Q: The target is the ANTAR domain-containing protein from Rhodococcus globerulus: MTDRRSGLIASLADREVIEQAQGLIMKRTGFAADLALAFMKAEAAGHSLPVPDLARYIVSKQPYGVRV

The starting minibinder is: DLDEAERLVRRARELVKKDSEDAWFIKAGANFLLMLIREVRRAEERSSSPEEKEEVREERKRVIRAAYRNADRAREAQQ

Modelled complex:
Amino acid sequence: MTDRRSGLIASLADREVIEQAQGLIMKRTGFAADLALAFMKAEAAGHSLPVPDLARYIVSKQPYGVRV
Amino acid sequence: DLDEAERLVRRARELVKKDSEDAWFIKAGANFLLMLIREVRRAEERSSSPEEKEEVREERKRVIRAAYRNADRAREAQQ
């Protein structure tokens, strides 16, 4: 139970940051949602990163304000 | 149409200023689109069944739309 709860919480956080990065990509590139996700996956694979880690990097590129 | 999409994507990479915060998104997106364009061309040459041809036609449309949007964003980032 504890492992599943901890895994669920981590999974929810990963999903949230992935969705945030997806929205940022859509805004900045003009990609539709499915293509933005495909782009993120391809970029993560190219850098040998888990998708959530690439998503965190992408989100961190906005220093402040509503840029997304 | 794919040839035009490729030209637009390559132009988008040239137009975006390298110190713009959008530059990474537009350049990385453009490189991804160029890869997809190559894959669509390959799939068009290899597709044989009506189902495969329809799948390739839909992907071609998706990639072309994305190329136009990427070019629009590059123009906006240029100011």

A: Every structure and binding effect here comes from a computer model, and none is measured.

Q: Which direction does binding move with D22G?

A: Nowhere; it is predicted to stay flat. The binder's Asp22, in helix 2, forms a salt bridge with target Arg28, which glycine only grazes. That charge pair appears dispensable. The starting design remains the incumbent, the best so far and the base for the next mutant.

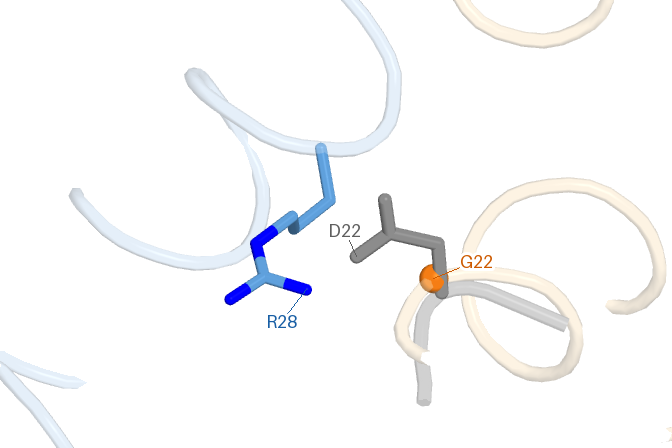
D22G is shown beside target Arg28, with the old side chain gray, the new one orange and target residues blue. Here and below, any dashes link polar atoms that lie close in one sampled model; the text counts only contacts that most of the models share.

Q: Predict the consequence of F25R for target engagement.

A: Probably far weaker engagement. The binder's Phe25, in helix 2, nestles against target Leu24, Ile25, Arg28, Ile58 and Lys61. The arginine mutant cannot be placed reliably on the target. A positive charge likely suits neither the three hydrophobic side chains nor the two basic ones, and Phe25 stays.

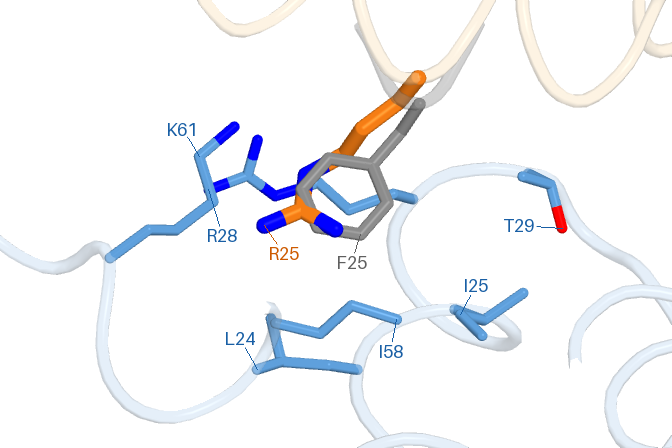
F25R is shown with target Leu24, Ile25, Arg28, Thr29, Ile58 and Lys61.

Q: Say whether L36P raises binding.

A: It doesn't; it sharply lowers predicted binding. The binder's Leu36 only brushes target Leu35, yet the mutant has no dependable docked arrangement. Proline lacks the backbone hydrogen that a helix needs, so it may distort helix 2. The replacement is dropped.

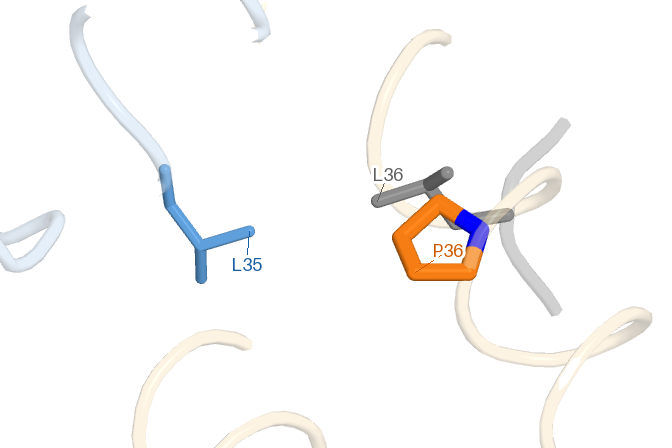
L36P is shown beside target Leu35.

Q: Should I worry about what W24M does to binding?

A: Yes, binding is predicted to worsen. Trp24, in the binder's helix 2, rests against target Phe39, Ile58 and Lys61. Methionine holds no lasting contact, and the binder's Phe25 also loses touch with target Lys61. The broad tryptophan ring probably covers a surface that a thin, flexible chain cannot, so the incumbent stands.

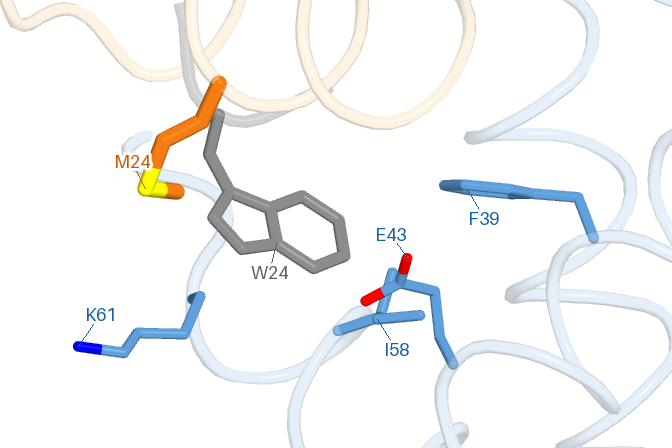
W24M is shown with target Phe39, Glu43, Ile58 and Lys61.

Q: Does E21P make this a weaker binder of the target?

A: No, computed binding is about the same. Glu21, in a binder loop, lies against target Pro63, whereas proline merely skims target Arg28. The loop seems to tolerate proline, but with no gain the replacement is not kept.

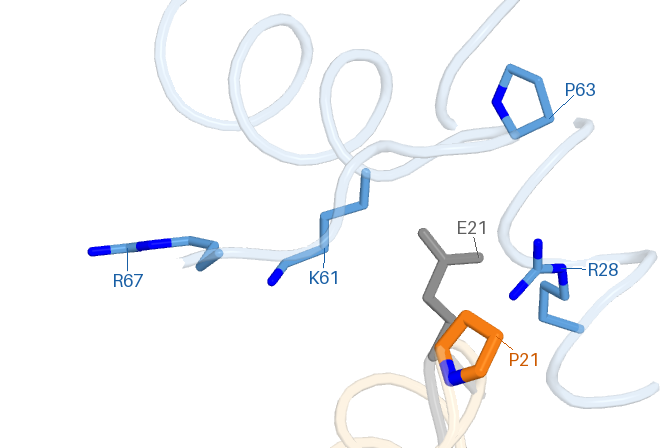
E21P is shown with target Arg28, Lys61, Pro63 and Arg67.

Q: Which way does binding move with A66N?

A: Upward, in the prediction. Ala66, in the binder's helix 3, touches only target Phe31. Asparagine keeps that contact, reaches target Leu35 and hydrogen-bonds to the backbone of target Ala32. The binder's Asn70 also gains a side-chain hydrogen bond to the backbone of target Thr29 and a contact with target Phe31, while packing shifts around binder Trp24, Phe25 and Arg73, with some contacts lost. A small amide plausibly suits the target's exposed backbone here. This mutant becomes the incumbent.

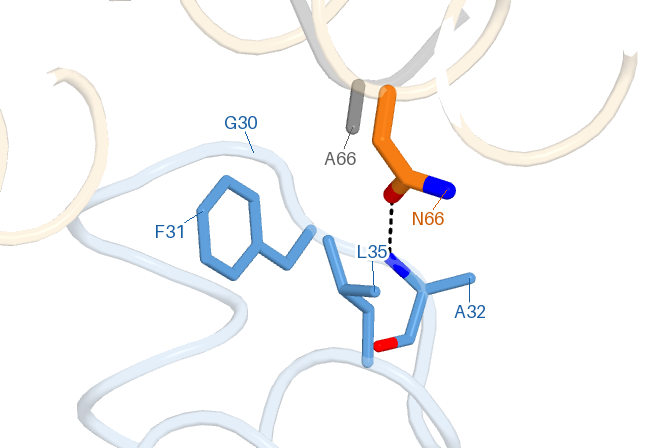
A66N is shown with target Gly30, Phe31, Ala32 and Leu35.

Q: What do you predict K27V does to target engagement?

A: Probably no change. Neither lysine nor valine at this position in the binder's helix 2 makes a persistent contact with the target, which may be why the exchange matters little. Lys27 stays in the binder.

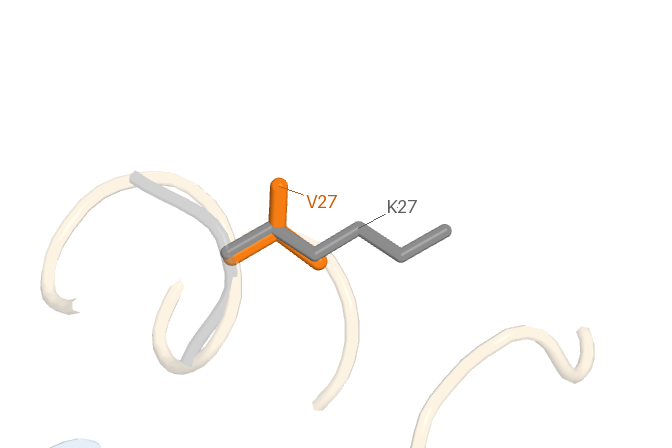
K27V is shown with no target residue close enough to be drawn.

Q: Say whether E21Y raises binding.

A: It doesn't; modelled binding falls. In the incumbent, loop residue Glu21 forms a salt bridge with target Arg28 and also lies against target Pro63 and Tyr64. Tyrosine meets target Arg28, Lys61, Gln62 and Pro63 and hydrogen-bonds to the backbone of target Ile58. These contacts don't explain the drop, since proline was tolerated earlier without a salt bridge. Glu21 is retained.

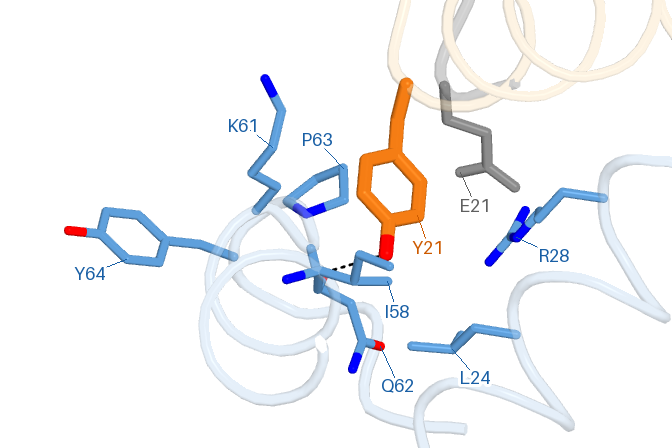
E21Y is shown with target Arg28, Ile58, Lys61, Gln62, Pro63 and Tyr64.

Q: Is F32M any cause for concern?

A: Yes, binding is predicted to worsen greatly. The binder's Phe32, in helix 2, sits against Leu35, Ala38, Phe39 and Ala42 along a target helix. With methionine, no trustworthy bound structure emerges. Both side chains are hydrophobic, so the ring's flat, rigid shape probably matters. The incumbent keeps Phe32.

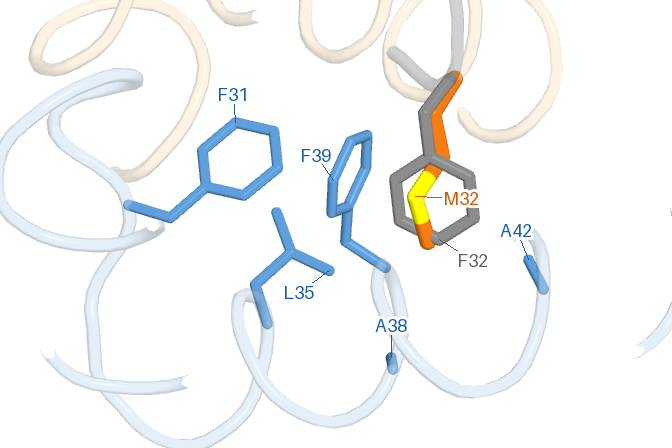
F32M is shown with target Phe31, Leu35, Ala38, Phe39 and Ala42.

Q: Does N66H make the binder weaker or stronger?

A: Far weaker, by the prediction. Like the binder's Asn66, histidine touches target Phe31 and Leu35 and hydrogen-bonds to the backbone of target Ala32. However, binder Asn70 loses its hydrogen bond to target Thr29 and its contact with target Phe31, while binder Trp24 regains target Ile58. The bulkier ring may unsettle how helix 3 sits, though the contacts hardly account for so large a loss. Asn66 stays.

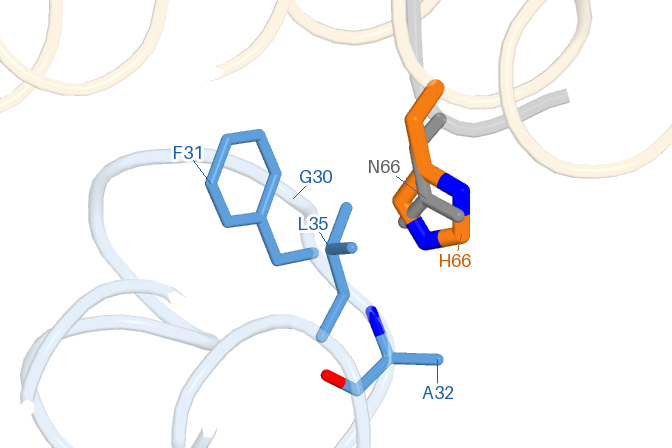
N66H is shown with target Gly30, Phe31, Ala32 and Leu35.

Q: Which direction does binding take with R73E?

A: Downward, as computed. Arg73, in the binder's helix 3, hydrogen-bonds to the backbone of target Lys27 and lies along target Arg28 and Thr29. Glutamate keeps only the Thr29 contact. It is shorter and cannot donate a hydrogen bond to a backbone carbonyl, which likely explains the loss. Arg73 is kept.

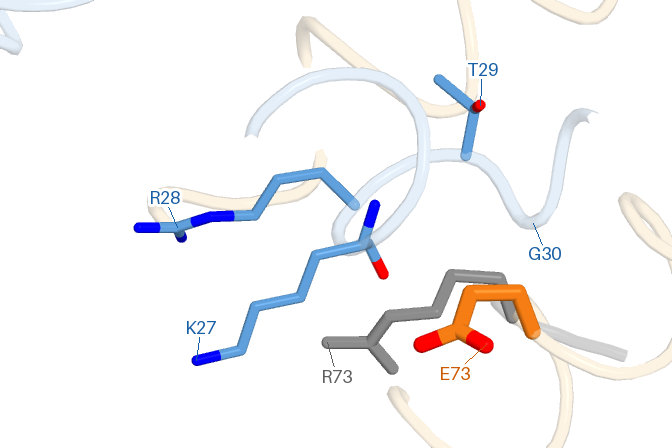
R73E is shown with target Lys27, Arg28, Thr29 and Gly30.

Q: Predict the consequence of F25K for target engagement.

A: Probably much weaker engagement. The incumbent's Phe25 contacts target Leu24, Ile25, Arg28, Thr29 and Ile58, and the lysine mutant finds no convincing placement. As with arginine, the likely trouble is trading a nonpolar ring for a positive charge in a largely greasy patch. The incumbent is unchanged.

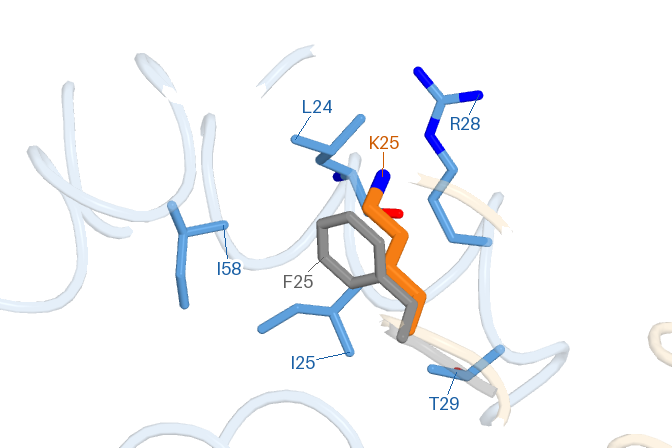
F25K is laid onto the earlier design's pose, with target Leu24, Ile25, Arg28, Thr29 and Ile58.

Q: Say whether N70L raises binding.

A: It does, in the model. Asn70, in the binder's helix 3, hydrogen-bonds to the backbone of target Thr29 and touches target Phe31. Leucine gives up that bond and packs against both residues. Elsewhere, binder Trp24 regains target Ile58 and binder Phe25 loses target Thr29. Nonpolar packing beside the Phe31 ring may be worth more than the hydrogen bond. This mutant, which also carries A66N, becomes the incumbent.

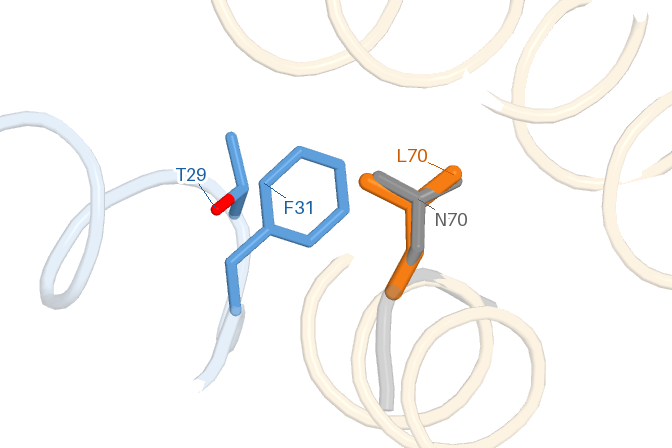
N70L is shown with target Thr29 and Phe31.

Q: Should I worry about E21P on this incumbent?

A: No, it is expected to leave binding alone. The binder's Glu21 has a salt bridge with target Arg28 and a contact with target Pro63, and proline trades both for a glancing touch on Arg28. Neither seems essential, but nothing is gained and Glu21 stays.

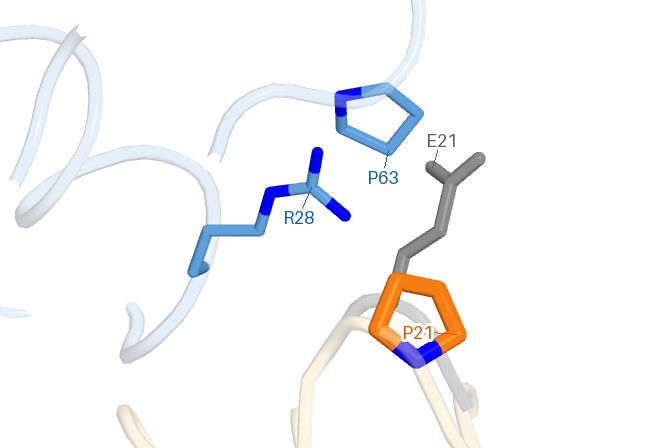
E21P is shown with target Arg28 and Pro63.

Q: Does D22Q make this a weaker binder?

A: No, predicted binding is essentially unchanged. In place of binder Asp22's salt bridge with target Arg28, glutamine leans on that arginine and hydrogen-bonds to its backbone. Binder Leu70 gains a backbone-to-backbone hydrogen bond with target Thr29, while binder Glu21 loses its own bridge to Arg28 and binder Arg69 its hydrogen bond to target Gly30. These shifts may cancel or simply matter little. The replacement is not adopted.

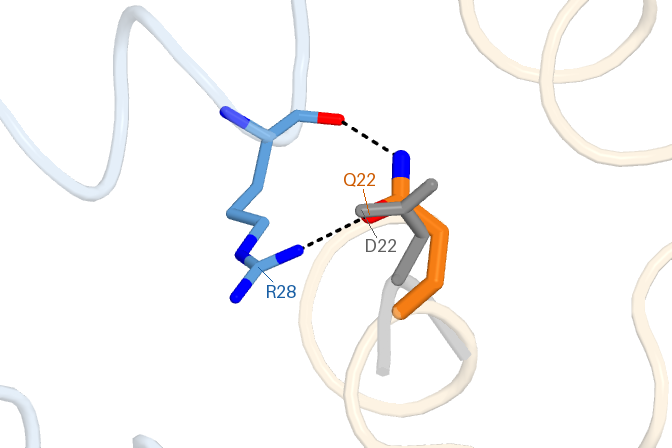
D22Q is shown beside target Arg28.

Q: Which direction does binding move with R69Y?

A: Nowhere; it stays about level in the prediction. Arg69, in the binder's helix 3, touches target Gly30 and hydrogen-bonds to its backbone. Tyrosine keeps the touch without the bond, suggesting that this bond adds little. The incumbent stands.

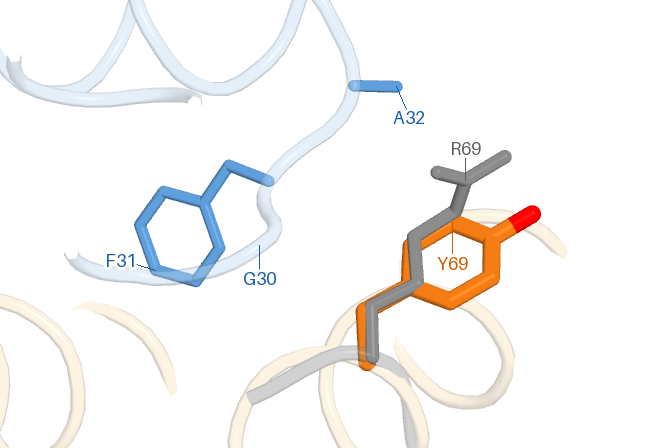
R69Y is shown with target Gly30, Phe31 and Ala32.

Q: Which design comes out best overall?

A: The A66N+N70L mutant, which has a confidently modelled interface and is predicted to bind far better than the start: DLDEAERLVRRARELVKKDSEDAWFIKAGANFLLMLIREVRRAEERSSSPEEKEEVREERKRVIRNAYRLADRAREAQQ

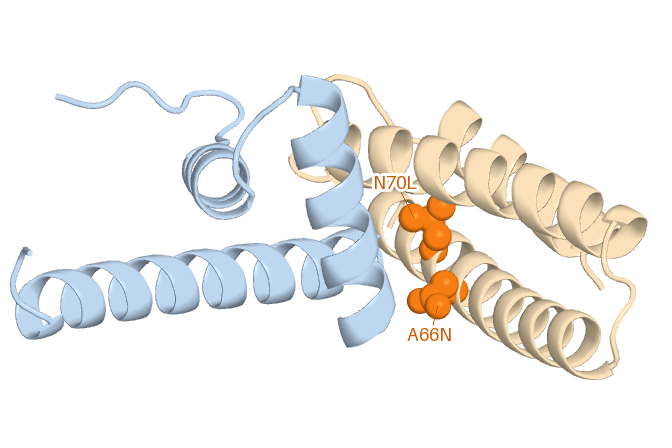
The whole complex is shown with the target pale blue, the binder pale orange and the A66N+N70L side chains as orange spheres.

Q: What does this target want from a binder?

A: The predictions favor aromatic side chains on the binder's helix 2: Trp24 against target Phe39 and Ile58, Phe25 against target Leu24, Ile25 and Ile58, and Phe32 against the target helix from Leu35 to Ala42. On helix 3, they favor a compact amide at 66 to bond with the backbone of target Ala32, a nonpolar leucine at 70 beside target Phe31, and a long hydrogen-bond donor, arginine, at 73 to reach the backbone of target Lys27.

They disfavor positive charge at binder position 25, methionine in place of the rings at 24 and 32, proline within the helix at 36, histidine at 66, glutamate at 73 and tyrosine at 21. Binder positions 22, 27 and 69 tolerate the replacements tried, and 21 accepts proline. Well-fitted nonpolar packing and particular hydrogen bonds to the target's backbone appear to matter more than the salt bridges to target Arg28.